Minibinder design against a Desulfovibrio LprI family protein

A lone tryptophan stood out in the site on this target, a lysozyme inhibitor of the LprI family from Desulfovibrio. It belonged to a largely hydrophobic helical surface, bordered by loops and acidic side chains, which a 71-residue minibinder met with its second and third helices. All structures and outcomes described here were computed rather than measured, with each predicted complex judged at its interface.

Target sequence: MNPPTGSQSTAPDADQDDFSPAQADSLFSPAYQACMDRAAGVTTDMQDCIAAELERLEKVIALKQVALAPVLGEERAKSLHEAVVAWESLRKNGSSAMYDPDGGTLSPLIASMWYLEQTARMAQWLNNLGENAE

Starting binder: MEFDKEELRKMIEAAKEVLEKTSNPEARENIEELIKILEDYLENGGDEDYVRRAYRLLYIVIKAIEKAQKQ

The two are predicted to dock like this:
């Protein structure tokens, strides 16, 4: 397989790392991105965007678990269930550990962003697991 | 992967430019606080994971404001 002709050399610098808008677009829904754009740095509006995307991702996770169980078989499905239980504790306790009650509006927002990111990573992992099991 | 301090300085410069054009008081306060977190890390070091998260949030905020200003 040949690389595309006319490709531009891209330096492996930090401007093209995991924080890029293109990677954020693939991790979160277009609705979330549009919501955050409209929020334009206003804390309560950003928190509402996060809550909505969390709800969407939690539904994805739940549906993917149900879909994967018969594909994986009994032993692997049990292992998956245990992994999800451990992940739920990690997400909850990790967010709580990041929360500084004296940190103003940014502390809960950063903790909520971390919580959301863990949720998106779980959804992504389940998608990858399903592709490999097929 | 080690967080690149040059990337932090570029983000701080971009954020200060957006801040000058930002009128909403909550947005201004959030940008100022995020810049302070990044500047403190450059001067004193600290929790790299926390700084990465502050960086990411700042990027989201200034991008949103820049998009709104093009409207």
């Amino acid at each position: 397989m040949n690389p595309p002709t006319g490709s531009q050399s891209t330096a492996p610098d930090a401007d093209q790392d995991d924080f890029s808008p293109a990677q954020a677009d693939s991790l979160f829904s277009p609705a979330y991105q549009a919501c955050m754009d409209r929020a334009a740095g206003v804390t309560t509006d950003m928190q509402d965007c996060i809550a909505a995307e969390l709800e969407r991702l939690e539904k994805v996770i739940a549906l993917k678990q149900v879909a994967l169980a018969p594909v994986l078989g009994e032993e692997r499905a049990k292992s998956l269930h245990e992994a999800v239980v451990a992940w739920e504790s990690l997400r909850k306790n990790g967010s709580s550990a990041m929360y500084d009650p004296d940190g103003g509006t940014l502390s809960p927002l950063i903790a909520s962003m971390w919580y959301l990111e863990q949720t998106a990573r779980m959804a992504q992992w389940l998608n990858n697991l399903g592709e490999n099991a097929e | 992967m080690e967080f690149d301090k040059e990337e932090l300085r570029k983000m701080i410069e971009a954020a200060k430019e957006v801040l000058e054009k930002t009128s909403n008081p909550e947005a201004r306060e959030n940008i100022e606080e995020l810049i302070k977190i990044l500047e403190d890390y450059l001067e004193n070091g600290g929790d790299e994971d926390y700084v990465r998260r502050a960086y990411r949030l700042l990027y989201i905020v200034i991008k949103a404001i820049e998009k709104a200003q093009k409207q």

Every substitution was made in the binder. Each design was built on and compared with the reference, meaning the best design up to that point, beginning with the starting binder.

1. Y55D and K67Q, both in helix 3, reduced predicted binding. Position 55 had no lasting contact with the target in either form. Lys67 had formed a salt bridge with the target's Asp37, which the neutral glutamine only grazed. The binder's Glu26 gained contacts with the target's Val42 and Thr43, and the cause of the net loss remained unclear. Neither substitution was kept.

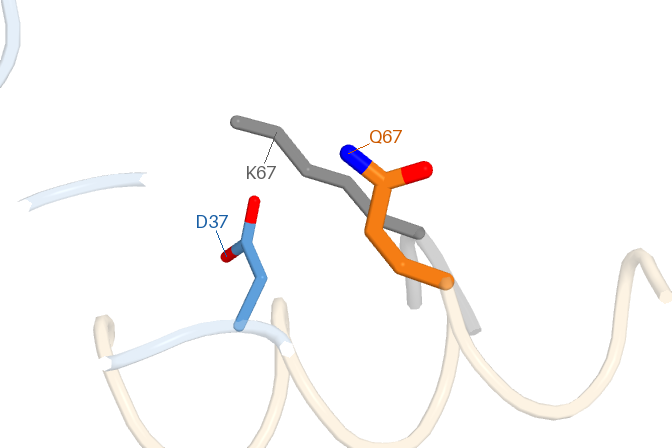
K67Q beside the target's Asp37, with the old side chain in gray, the new one in orange and the target in blue. Throughout, dashed lines are the polar contacts of just the one model drawn; the text counts only contacts that most of the models share.

2. With N30Q in helix 2, the design was far inferior by the score and was discarded. Asn30 had hydrogen-bonded to the target's Thr43 and Gly41 backbone while resting against Leu106. The glutamine version could not be placed reliably on the target. Since the amide group was unchanged, the result suggested that side-chain length mattered here.

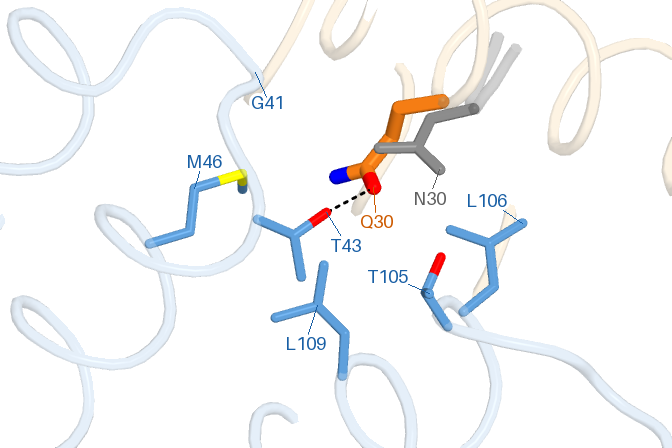
N30Q with the target's Gly41, Thr43 and Leu106.

3. K67I left predicted binding essentially unchanged. Isoleucine still lay against the target's Asp37 but could not form a salt bridge, and the binder's Glu26 again reached the target's Val42 and Thr43. The salt bridge therefore seemed dispensable, or at least replaceable. The reference kept its lysine.

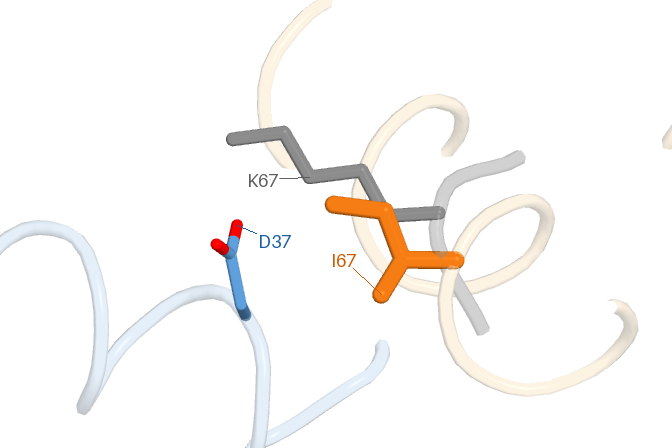
K67I next to the target's Asp37.

4. L34F in helix 2 and A64S in helix 3 made the modelled interaction much weaker. Phe34 still met the target's Leu106 and Ser64 still met Asp37, while the binder's Leu57 added a contact with the target's Ile110. These contacts did not explain the drop, although a bulky ring or a new hydroxyl might have fitted a tight space poorly. Both were dropped.

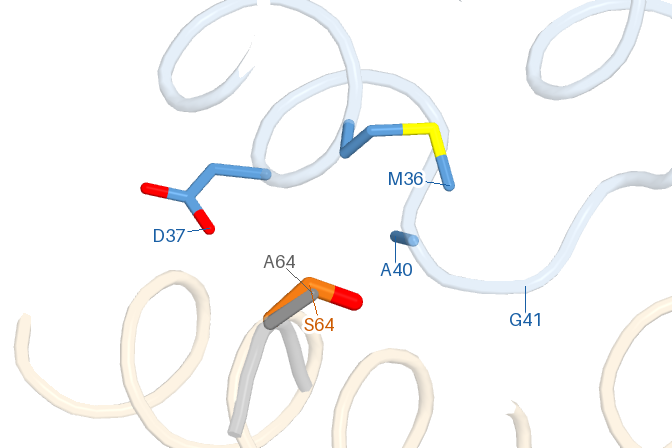
A64S among the target's Met36, Asp37, Ala40 and Gly41.

5. M1D at the N-terminus and A27V in helix 2 improved predicted binding. Position 1 stayed clear of the target. Ala27 had touched only the target's Gly41, whereas valine also reached Val42, a plausible hydrophobic gain, though it was not tested alone. The binder's Glu26 engaged the target's Val42 and Thr43, and its Arg56 left the target's Phe19. This design became the reference.

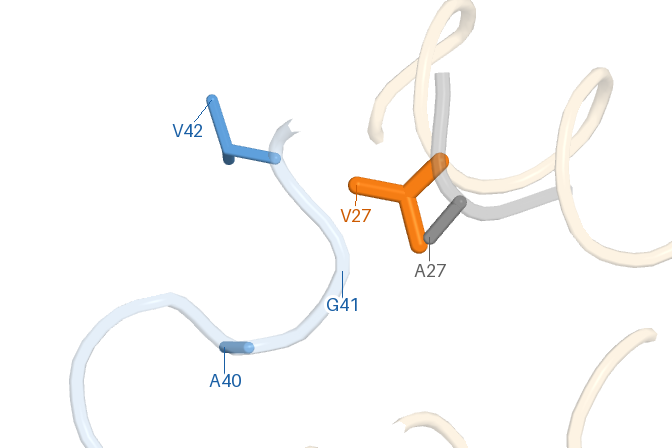
A27V against the target's Ala40, Gly41 and Val42.

6. After L34Q in helix 2 and D49E in helix 3, predicted binding was sharply reduced. Gln34 set a polar amide against the target's Leu106, where leucine had offered a hydrophobic match. Position 49 only brushed the target's Met98 with either acid. The binder's Glu26 and Asn30 lost their hydrogen bonds to the target's Thr43 side chain, so the neighboring polar network may have been disturbed. The pair was set aside.

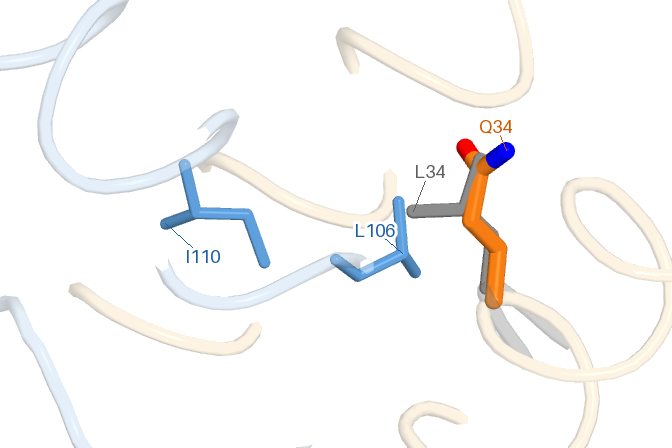
L34Q near the target's Leu106 and Ile110.

7. F3L in the N-terminal loop and I65L in helix 3 gave a design level with the reference by the score. Position 3 made no sustained target contact. Leu65 sat more fully against the target's Ala40 than isoleucine had, but the binder's Ala64 lost its contact with that residue, perhaps an even trade. Neither was retained.

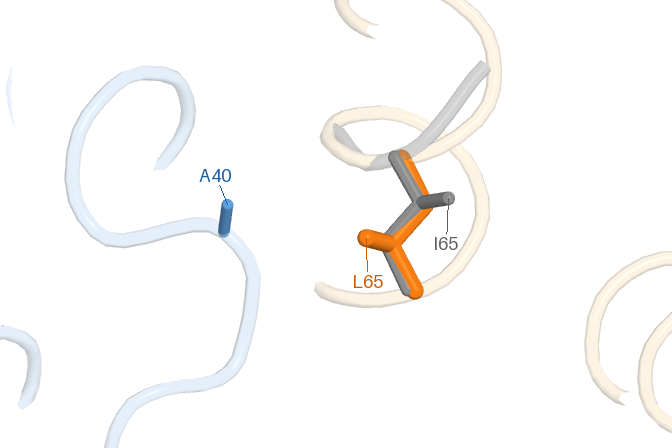
I65L beside the target's Ala40, with the old binder overlaid on the new pose.

8. The modelled interaction got weaker with V27L and E33Q, both in helix 2. Leu27 covered the target's Gly41 and Val42 as valine had. Gln33 kept the glutamate's contacts with the target's Gly104, Thr105 and Leu106, except for the hydrogen bond to the Leu106 backbone. A carboxylate accepts such bonds more strongly than an amide, which may have contributed, though the leucine could not be ruled out. The reference stood.

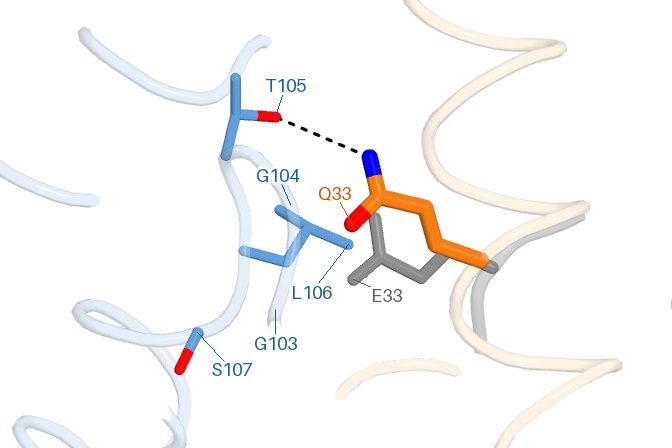
E33Q along the target's Gly103 to Ser107.

9. Y55D together with K63R, both in helix 3, was superior by the score. Tyr55 had by now been lying against the target's Phe19, while aspartate only skimmed Pro21. Lys63 had lacked a stable partner, but arginine formed salt bridges with the target's Asp25 and Asp37, and the binder's Tyr59 gained contact with the target's Ala22. The broad guanidinium group probably suited this acidic edge, though its effect was not isolated. Both substitutions entered the reference.

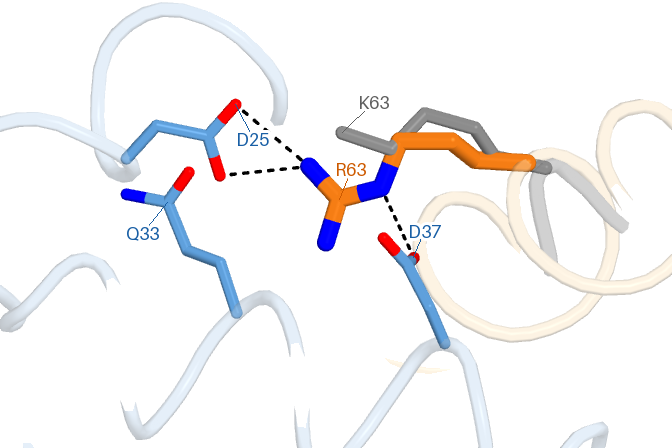
K63R with the target's Asp25, Gln33 and Asp37.

10. E26D and V27I in helix 2 greatly reduced predicted binding. Glu26 had leaned on the target's Val42 and hydrogen-bonded to the backbone and side chain of Thr43. Aspartate, one carbon shorter, made only glancing contact with that loop, while Ile27 preserved valine's contacts. Lost reach at position 26 was the likelier cause, and the design was abandoned.

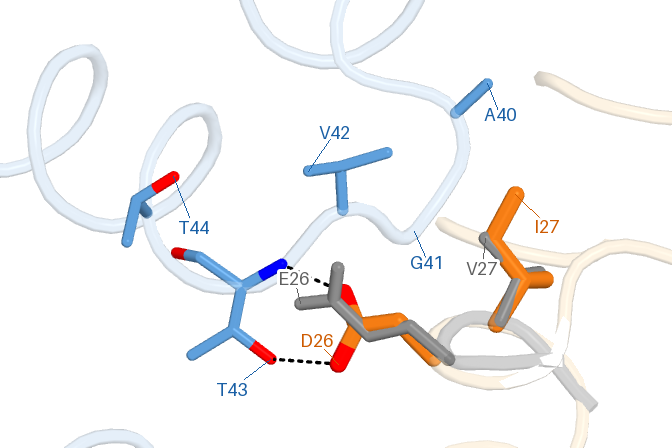
E26D and V27I facing the target's Ala40 to Thr44.

11. The combination of Y50V and A64H in helix 3 proved markedly inferior by the score. Tyr50 had spanned the target's Met98 and Ile110, which the smaller valine scarcely reached. His64 kept alanine's contact with the target's Asp37 but lost Ala40. Lost hydrophobic coverage, crowding by the imidazole ring, or both could have been responsible. Neither went forward.

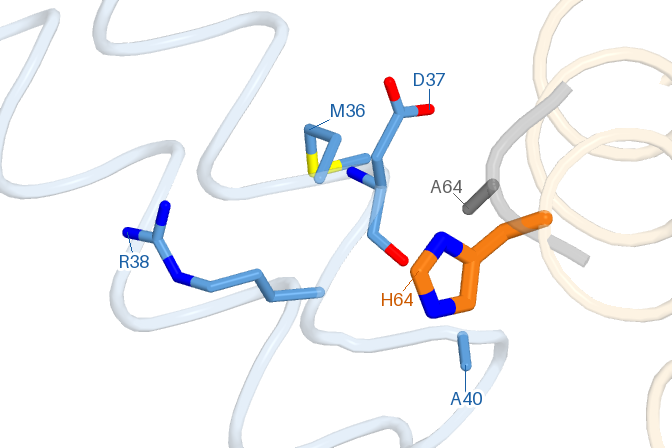
A64H near the target's Met36, Asp37, Arg38 and Ala40.

12. D49T and D55I in helix 3 made no appreciable difference to predicted binding. Thr49 settled against the target's Met98 and Ile55 against Pro21, where the aspartates had made only faint contact. The binder's Tyr50 meanwhile lost the target's Met98, so extra nonpolar contact at the rim may have been offset. The reference was left as it was.

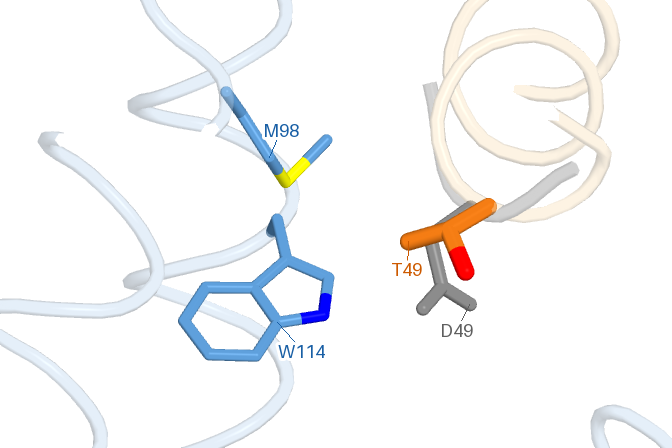
D49T beside the target's Met98 and Trp114.

13. With R53M alone, in helix 3, the modelled interaction got stronger. Arg53 had lain on the target's Met113 and Trp114 and formed a salt bridge with Glu117, but it also sat near the like-charged Arg121. Methionine kept the hydrophobic contacts and added the target's Ile110, suggesting that a flexible nonpolar chain suited this patch better. The binder's Arg52 took over the salt bridge, along with the proximity to Arg121, and its Arg56 gained the target's Phe28. This became the new reference.

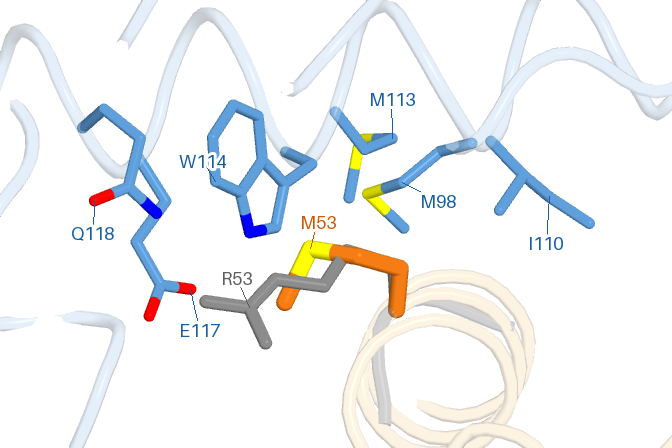
R53M among the target's Ile110, Met113, Trp114 and Glu117.

14. D55N and A64M in helix 3 left the modelled interaction far weaker. Asn55 remained peripheral, just reaching the target's Phe19 and Pro21. Met64 touched the target's Asp37 and Ala40 as alanine had, but the binder's Arg56 lost close contact with the target's Pro21 and Asp25, and its Val61 with the target's Met46. The longer side chain may have propped the helix away from the surface. Both were rejected.

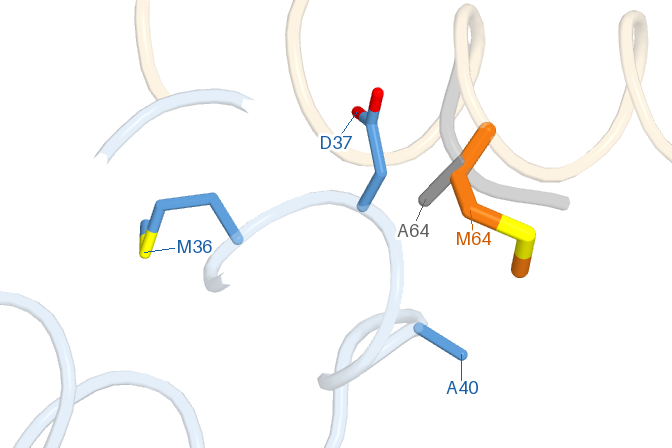
A64M against the target's Met36, Asp37 and Ala40.

15. For A54E with K67L, both in helix 3, predicted binding fell steeply. Glu54 pressed a charged side chain against the target's hydrophobic Ile110, which alanine had hardly touched, and Leu67 gave up the salt bridge to Asp37. The binder's Glu33 lost a hydrogen bond to the target's Thr105, and its Arg52 the salt bridge to the target's Glu117. Since design 3 had tolerated losing Lys67, the glutamate was the stronger suspect. Neither was kept.

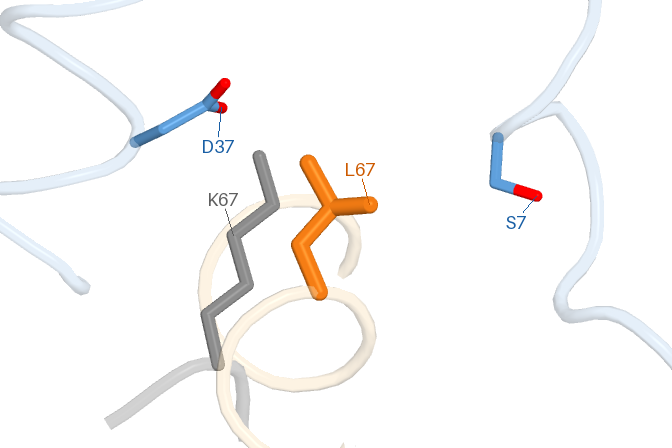
K67L with the target's Ser7 and Asp37.

16. M11A in helix 1 and Y50R in helix 3 yielded a design comparable to the reference by the score. Ala11 lost methionine's marginal contact with the target's Pro21, and Arg50 only brushed Met98, Gly103 and Ile110. The binder's Tyr59 gained contact with the target's Asp25, while its Glu33 lost a bond to the target's Thr105. Tyrosine at position 50 thus appeared nonessential, which shifted suspicion in design 11 toward His64. The reference did not change.

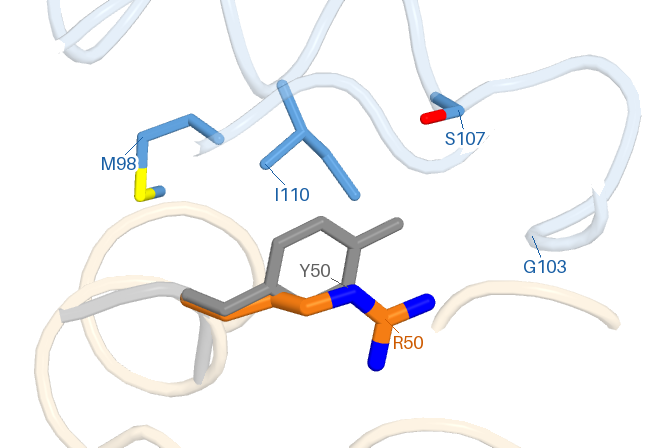
Y50R near the target's Met98, Gly103, Ser107 and Ile110.

17. V27R and N30Q in helix 2 weakened the modelled interaction. Both new side chains hydrogen-bonded to the target's Gly41 backbone, but position 27 lost Val42 and position 30 lost Thr43 and Leu106. The binder shifted, its Glu26 leaving that loop as helix 3 made new contacts with the target's Gln23, Trp114 and Glu117. Glutamine again seemed unable to reproduce the fit of asparagine, and the pair was not adopted.

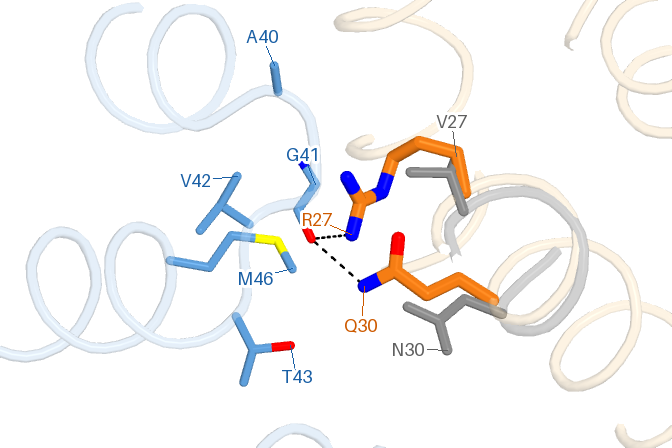
V27R and N30Q by the target's Gly41, Val42 and Thr43, with the old binder overlaid on the new pose.

18. N30K with L34I, both in helix 2, was inferior by the score. Lys30 still hydrogen-bonded to the target's Gly41 and Thr43 but no longer touched Leu106, which Ile34 continued to contact. The binder's Val27, Glu33 and Arg56 lost interactions with the target's Val42, Thr105 and Pro21, respectively. A longer residue at position 30 may again have unsettled the fit, although isoleucine could have shared the blame. Neither was carried forward.

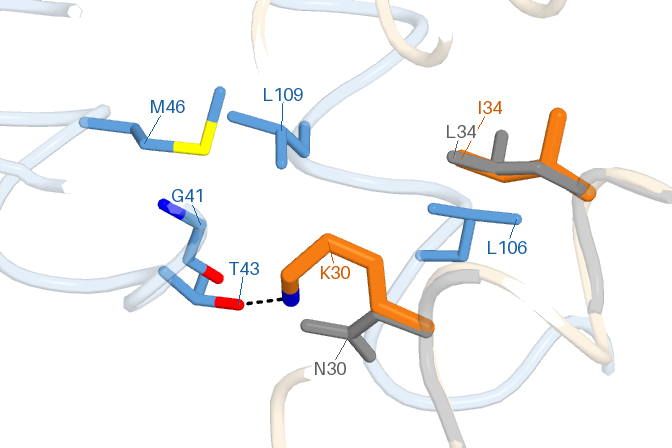
N30K and L34I with the target's Gly41, Thr43 and Leu106, the old binder superimposed on the new pose.

19. Following R56K and K67L in helix 3, predicted binding was about the same. Arg56 had touched the target's Pro21, Ala24, Phe28 and Met113 and formed a salt bridge with Asp25. Lysine instead paired with the target's Glu117, near Arg121, while the binder's Arg52 lost that partner. Leu67 again had little contact with the target's Asp37. The contacts did not explain why so many losses cost so little, and the reference was retained.

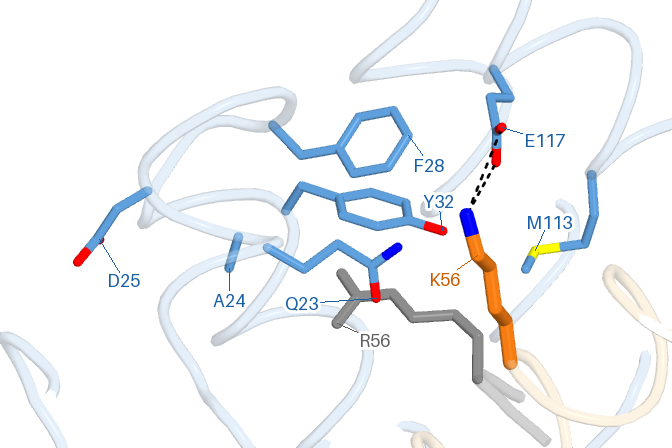
R56K among the target's Ala24, Asp25, Phe28, Met113 and Glu117.

The best design overall was design 13, which carried M1D, A27V, R53M, Y55D and K63R. It was far superior to the starting binder by the score, and its interface was predicted with confidence.

Final binder: DEFDKEELRKMIEAAKEVLEKTSNPEVRENIEELIKILEDYLENGGDEDYVRMADRLLYIVIRAIEKAQKQ

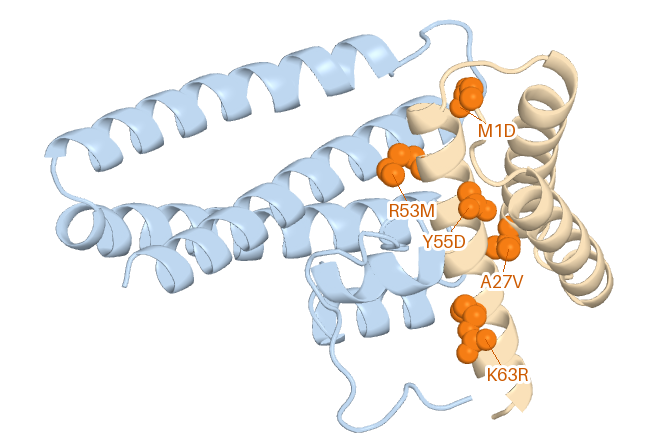
The final complex, with the target in pale blue, the binder in pale orange and the side chains that differed from the start as orange spheres.

Along helix 2, the predictions favored side chains matched in length to the target's loops. Glu26 and Asn30 supplied hydrogen bonds around the target's Gly41 and Thr43, Val27 covered the target's Val42, and Glu33 and Leu34 held the region around the target's Leu106. Designs that shortened position 26, lengthened position 30 or replaced Leu34 all fared worse, though mostly with a second substitution present.

Along helix 3, the predictions favored a nonpolar center. The best-isolated gain came from Met53 on the target's Ile110, Met113 and Trp114. The binder's Leu57, Ile60 and Val61 continued that surface but were never varied. Alanine was preferred at position 64, where every larger replacement accompanied a large predicted loss, and a charge at position 54 appeared best avoided.

At the acidic edges, the predictions favored basic residues but were more forgiving. Arg63 arrived with an improvement, although its salt bridges were not among the final model's main contacts, and Arg56 and Lys67 could be replaced together at little predicted cost.